Reading the interface of a minibinder against a DUF2267 protein

The target is a DUF2267 domain-containing protein from Streptomyces, possibly one domain of it. Its site is a mostly helical surface where nonpolar side chains lie among polar and charged ones.

Target sequence: MADPMAPDDVLRACGYLEAVWREDAADMAALLTCEPGETATAVLLAELGDNIMQRMFPPQFGVRDGLSARDLADAAERMSSDPTVRVSTVLLETLKAIAVAATPDQAEIVARSLIEYLLAISDATPDDVLPMLHTLRQSALQRDS

The starting minibinder, 73 residues long: SEKISLKWNSRFAIAIKNALELLKSFMEPDSDDDDDDDDDPREIAIELLEMFKKELKELGDDELYDEILEILK

Nothing here is measured at the bench: the structures are computed, and each effect is judged from the predicted interface. Every replacement is made in the binder, and each mutant is compared with the current lead, initially the starting design.

Leu23, in the binder's first helix, rests against target Thr94. What does Leu23Gln do?

Prediction: The calculation disfavors it and finds no reliable binding arrangement. A polar amide probably substitutes poorly for leucine's nonpolar contact.

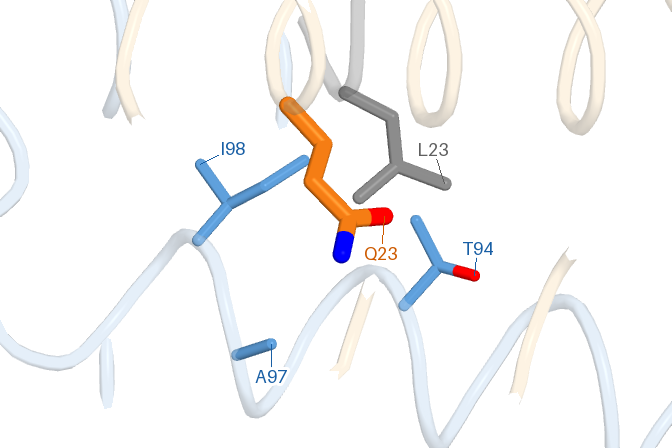
Leu23Gln, with the old side chain gray, the new one orange, and target Thr94, Ala97 and Ile98 blue. Each close-up shows one of several predicted models, with close polar atoms joined by dashes; only those that persist from model to model count as bonds in the text.

Its neighbor Leu22 lies against target Ile98, Gln106 and Ile109. How does Leu22Arg fare?

Prediction: The modelled interaction gets weaker, and the binder's placement becomes uncertain. The two isoleucines likely make a poor setting for a charge.

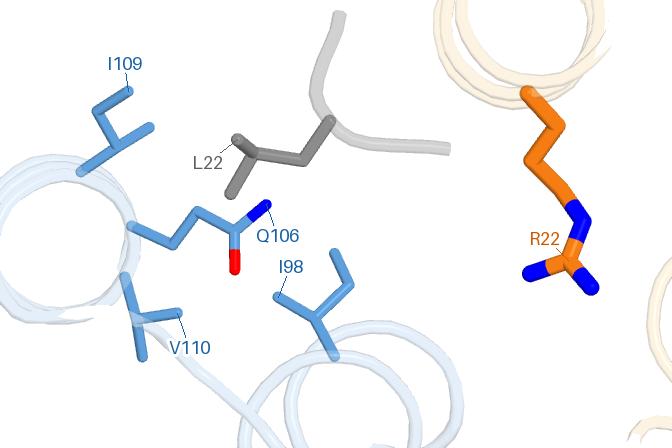
Leu22Arg laid onto the earlier pose, with target Ile98, Gln106, Ile109 and Val110.

Phe12, early in the first helix, touches target Thr84, Val87, Tyr117 and Ala120. What follows from Phe12Thr?

Prediction: This mutant is disfavored, with no dependable docking. Threonine is presumably too small and polar to fill the ring's space.

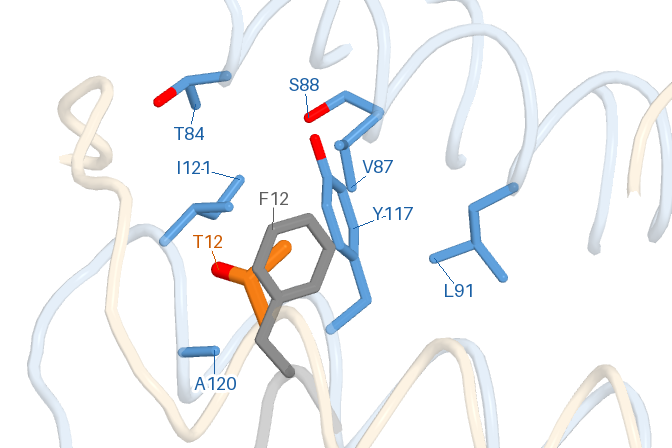
Phe12Thr among target Thr84, Val87, Tyr117 and Ala120.

Pro41, in the binder's second helix, has no steady contact with the target. What happens with Pro41Thr?

Prediction: The modelled interaction gets much stronger, and this mutant becomes the current lead. Thr41 also lacks a steady contact, so the effect seems indirect, perhaps through helix geometry. Elsewhere, binder Leu6 reaches target Phe61, binder Asn9 hydrogen-bonds to the backbone of target Ala120, and binder Phe12 trades target Val87 for Ile121.

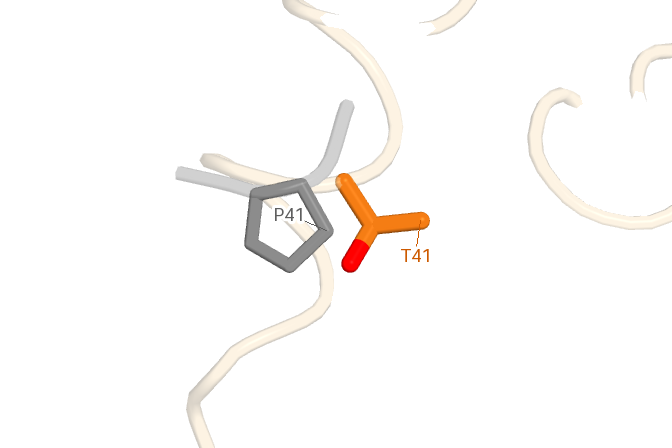
Pro41Thr, with no target residue near enough to draw.

Leu48, in the second helix, sits against target Glu93 and Thr94. What does Leu48Lys bring?

Prediction: It is strongly disfavored by the calculation. Lysine only grazes those residues, binder Leu6 leaves target Phe57 and Phe61, and binder Asn9 loses its hydrogen bond. Nonpolar packing seems more useful here than a charge opposite the glutamate.

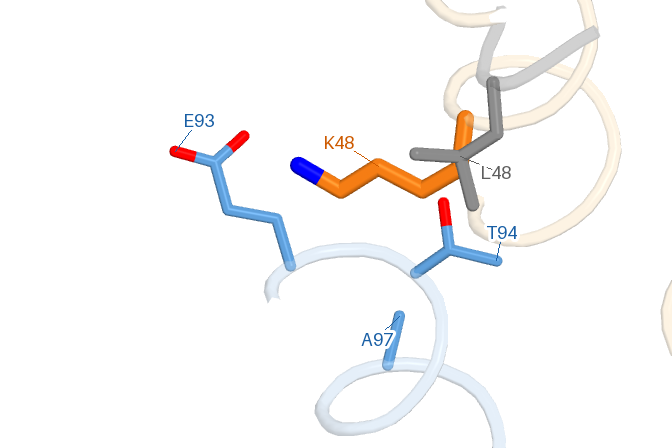
Leu48Lys beside target Glu93, Thr94 and Ala97.

Asn18, in the first helix, touches target Ser113. What if Asn18Ala joins Leu23Gln and Leu48Lys, which replace two leucines on target Thr94?

Prediction: The modelled interaction gets much weaker, with no trustworthy placement. Both leucine replacements were disfavored alone, so the alanine's share is unknown.

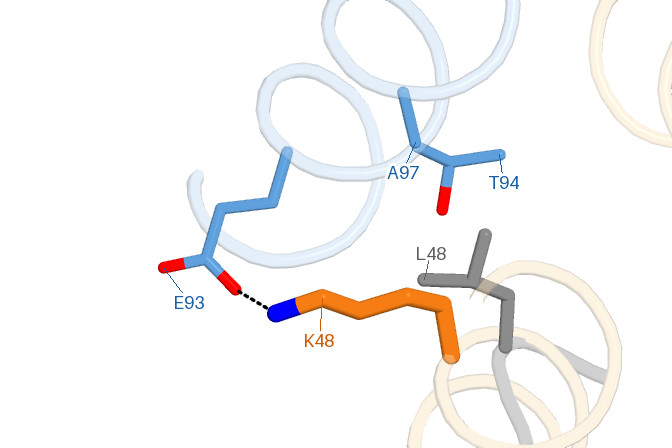
Leu48Lys in the triple mutant, with target Glu93, Thr94 and Ala97.

Binder Glu2, in the opening loop, has no steady partner, while Asn18 meets target Ser113 and Leu22 covers the patch around target Ile98. How do Glu2Asn, Asn18Ala and Leu22Ala fare together?

Prediction: The calculation strongly disfavors them. Asn2 remains unpartnered, Ala18 merely brushes target Ile109 and Ser113, and Ala22 keeps only Ile98. Lost packing along the first helix is a plausible cause, though no replacement is isolated.

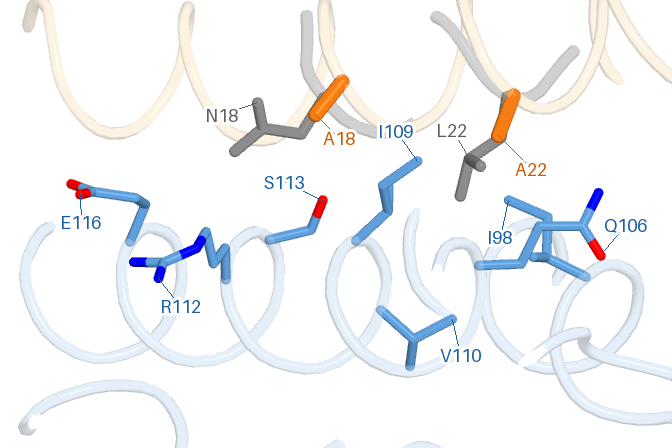
Leu22Ala and Asn18Ala facing target Ile98, Gln106, Ile109 and Ser113.

Ile16, in the first helix, contacts target Val87. What is the effect of Ile16Val?

Prediction: The modelled interaction is about unchanged, and the current lead stays. Valine skims target Val87 and Leu91. Binder Phe12 shifts from target Ile121 to Val87 and Ser88, and binder Asn9 loses its hydrogen bond. Isoleucine's extra carbon appears dispensable.

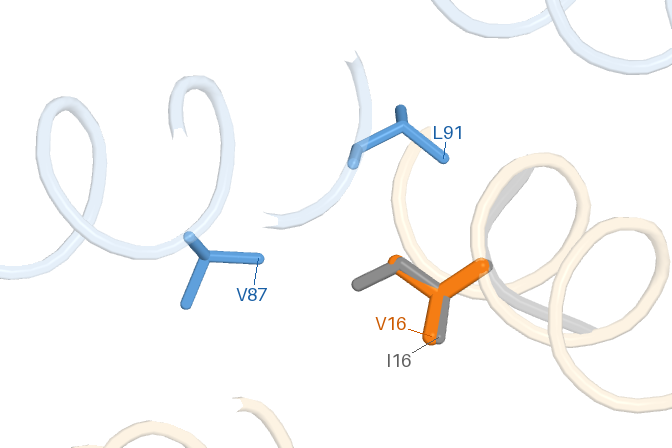
Ile16Val near target Val87 and Leu91.

Return to binder Leu48, against target Glu93 and Thr94. How does Leu48Arg compare?

Prediction: The modelled interaction becomes much weaker. Arginine forms a salt bridge with Glu93 and still touches Thr94, but binder Leu6, Asn9 and Phe12 each lose a contact. As with lysine, charge apparently cannot stand in for leucine's fit.

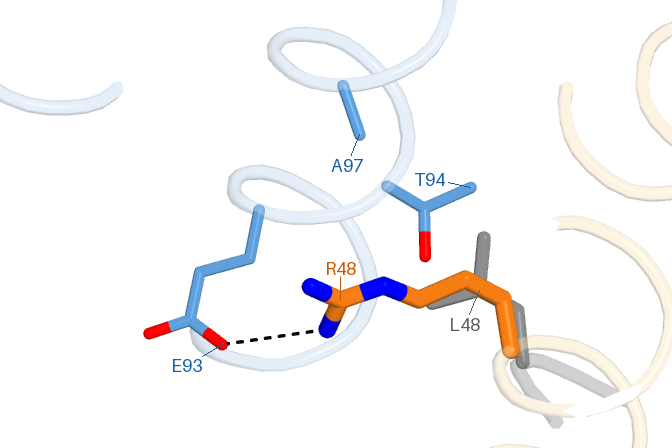
Leu48Arg beside target Glu93, Thr94 and Ala97.

Arg11, in the first helix, forms a salt bridge with target Glu116 and lies along Leu119, Ala120 and Pro126. What comes of Arg11Leu?

Prediction: It is disfavored by the calculation. Leucine retains only Leu119 and Ala120, suggesting that arginine's charge and reach are useful here.

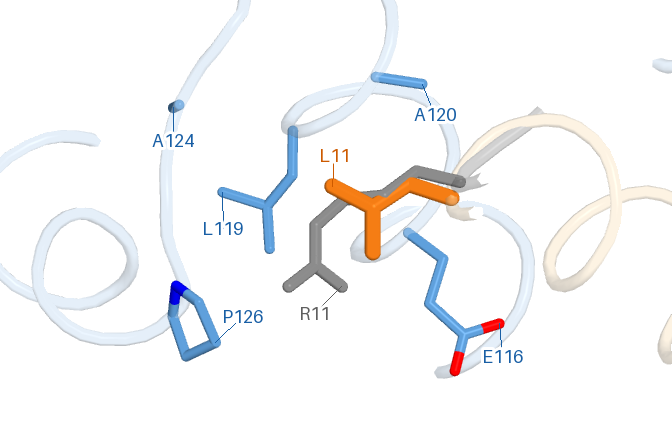
Arg11Leu with target Glu116, Leu119, Ala120 and Pro126.

Binder Glu2 lacks a steady contact, Leu22 covers the target's Ile98 patch, and second-helix Leu56 just reaches target Val87. What about Glu2Ala, Leu22Arg and Leu56Ala?

Prediction: The combination is strongly disfavored, and the binder cannot be placed with confidence. Leu22Arg had that effect on placement alone and probably contributes again.

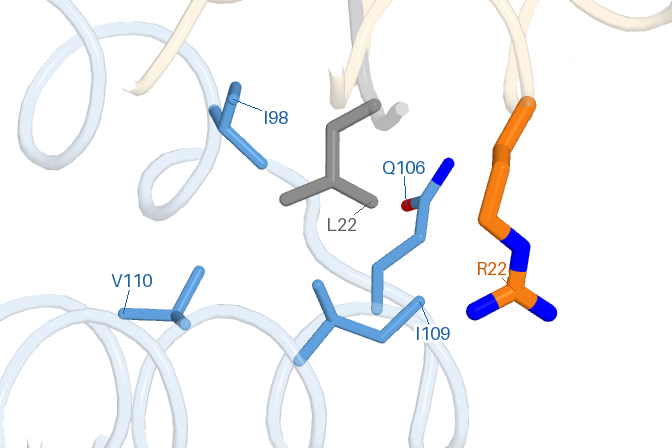
Leu22Arg from the triple mutant laid onto the earlier pose, near target Ile98, Gln106 and Ile109.

In the binder's opening loop, Ile4 touches target Met56, Phe57, Gln60 and Ile121. In its second helix, Phe52 covers target Val90, Leu91 and Thr94, while Glu55 touches target Val87 and forms a salt bridge with Arg86. What do Ile4Lys, Phe52Leu and Glu55Arg do?

Prediction: The modelled interaction gets far weaker. Lys4 only skirts target Gln60, Phe61 and Asp82, Leu52 keeps just Val90, and Arg55 puts a positive charge beside Arg86. Repulsion and lost packing may both contribute.

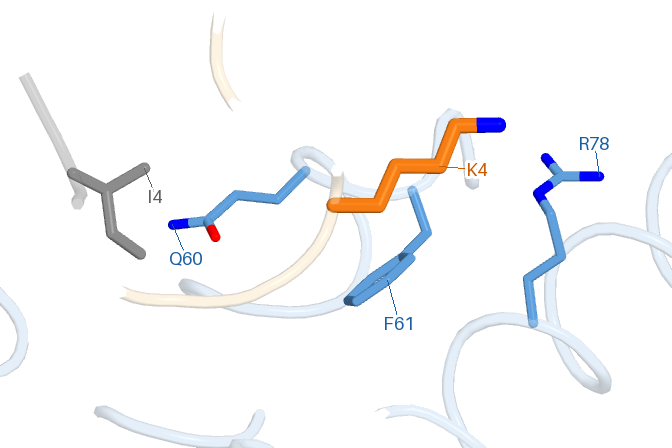
Ile4Lys, with the old binder laid onto the new pose, near target Gln60, Phe61 and Arg78.

Binder Lys3, in the loop, grazes target Gln60 and Ile121 through Asp123. First-helix Ala15 makes a backbone hydrogen bond to target Ser113 and nestles against Glu116 and Tyr117, while binder Leu48 meets target Glu93 and Thr94. How do Lys3Tyr, Ala15Val and Leu48Val turn out?

Prediction: The calculation disfavors them heavily. Tyr3 only brushes Gln60, Val15 keeps its packing but loses the hydrogen bond, and Val48 leaves Glu93. Binder Arg11 also loses its salt bridge. A branched side chain at position 15 may crowd a close approach, but it is not tested alone.

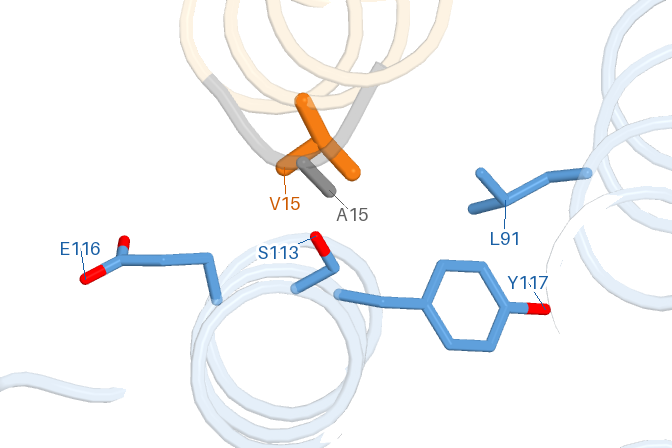
Ala15Val among target Leu91, Ser113, Glu116 and Tyr117.

Binder Leu6, in the loop, touches target Phe57, Gln60 and Phe61 and makes a backbone hydrogen bond to Thr84. What if Leu6Ala comes with Ile4Ala and Leu22Ala, at positions facing target Met56 and Ile98 respectively?

Prediction: A much weaker modelled interaction results. Ala4 has no steady contact, Ala6 touches target Phe57, Phe61 and Thr84 without the hydrogen bond, and Ala22 loses target Gln106. The combined loss of nonpolar bulk is the likely cost.

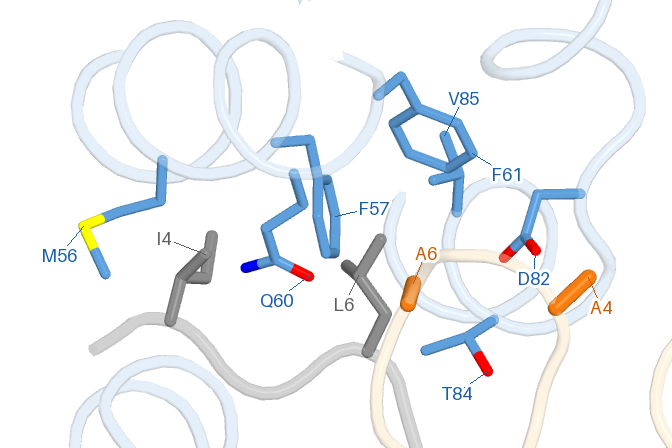
Leu6Ala and Ile4Ala near target Met56, Phe57, Gln60, Phe61 and Thr84.

Binder Ile4, Asn18 and Phe52 meet the target around Met56, Ser113 and Leu91 respectively. Where do Ile4Ala, Asn18Ala and Phe52Leu take the design?

Prediction: They are disfavored by the calculation. Ala4 lightly contacts target Gln60 and Phe61, Ala18 still meets Ser113, and Leu52 loses target Leu91 and Thr94. The smaller side chains probably cover too little surface.

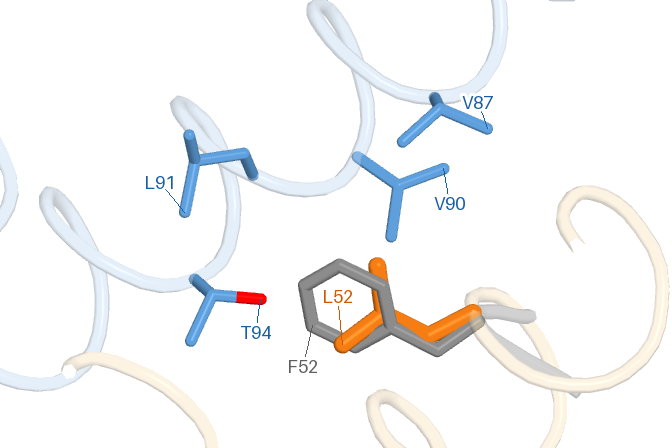
Phe52Leu facing target Val87, Val90, Leu91 and Thr94.

What does Leu48Val do by itself, where leucine contacts target Glu93 and Thr94?

Prediction: The modelled interaction weakens, though less than with lysine or arginine. Valine reaches only Thr94, suggesting that this position needs length as well as nonpolar character.

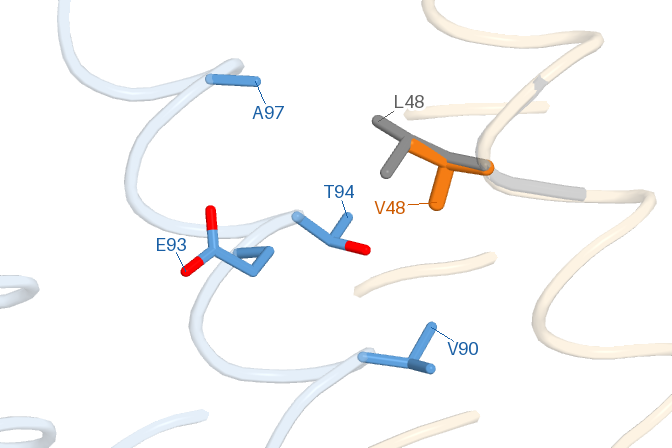
Leu48Val with target Val90, Glu93, Thr94 and Ala97.

In the first helix, Ile16 touches target Val87 and Phe26 touches target Ile98, while second-helix Ile46 has no steady partner. What results from Ile16Val, Phe26Ile and Ile46Arg?

Prediction: This mutant is favored by the calculation and becomes the current lead. Val16 skims target Val87 and Leu91, Ile26 keeps Ile98, and Arg46 remains unpartnered. Binder Arg11 adds packing against target Glu116, Phe12 trades target Ile121 for Ser88, and Asn9 loses its hydrogen bond. Ile16Val alone was neutral, hinting at the other replacements, but the contacts offer no clear explanation.

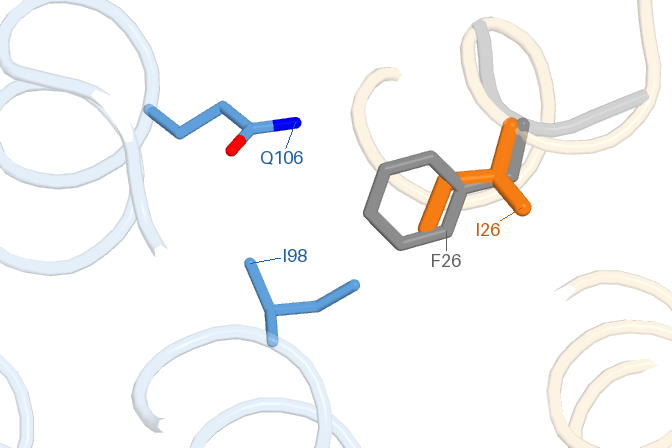
Phe26Ile beside target Ile98 and Gln106.

First-helix Ile14 leans on target Glu116, and binder Leu23 and Phe52 both meet target Thr94. How do Ile14Ala, Leu23Gln and Phe52Leu fare?

Prediction: The modelled interaction gets much weaker, leaving no reliable arrangement. All three reduce nonpolar surface, which may explain it, and Leu23Gln was already disfavored alone.

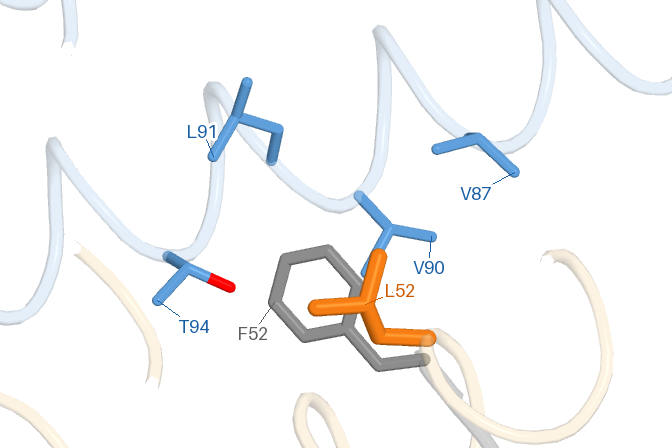
Phe52Leu in this combination, with target Val87, Val90, Leu91 and Thr94.

The best design overall carries Pro41Thr together with Ile16Val, Phe26Ile and Ile46Arg. The calculation favors it strongly over the start and predicts its interface with confidence.

Final sequence: SEKISLKWNSRFAIAVKNALELLKSIMEPDSDDDDDDDDDTREIARELLEMFKKELKELGDDELYDEILEILK

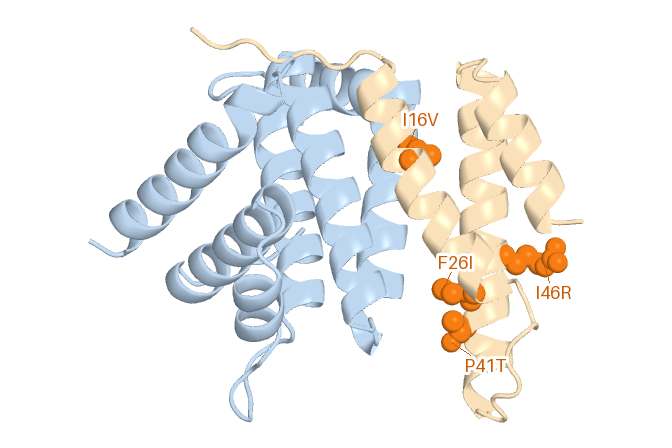
The final complex, with the target pale blue, the binder pale orange and the side chains that differ from the start as orange spheres.

Against this target, the predictions favor two helices presenting substantial nonpolar side chains: Phe12 between target Val87 and Tyr117, Leu22 on target Ile98 and Ile109, and Leu23 and Leu48 around target Thr94. They also favor Arg11 paired with target Glu116. Combined mutants suggest, less firmly, keeping the binder's bulky Ile4, Leu6 and Phe52, its small Ala15, and its acidic Glu55 opposite target Arg86. Binder positions 16 and 26 tolerate somewhat smaller nonpolar residues, and threonine is preferred to proline at 41, away from the interface. The predictions argue against shrinking the main packing residues or making them polar or charged, even where a new salt bridge can form.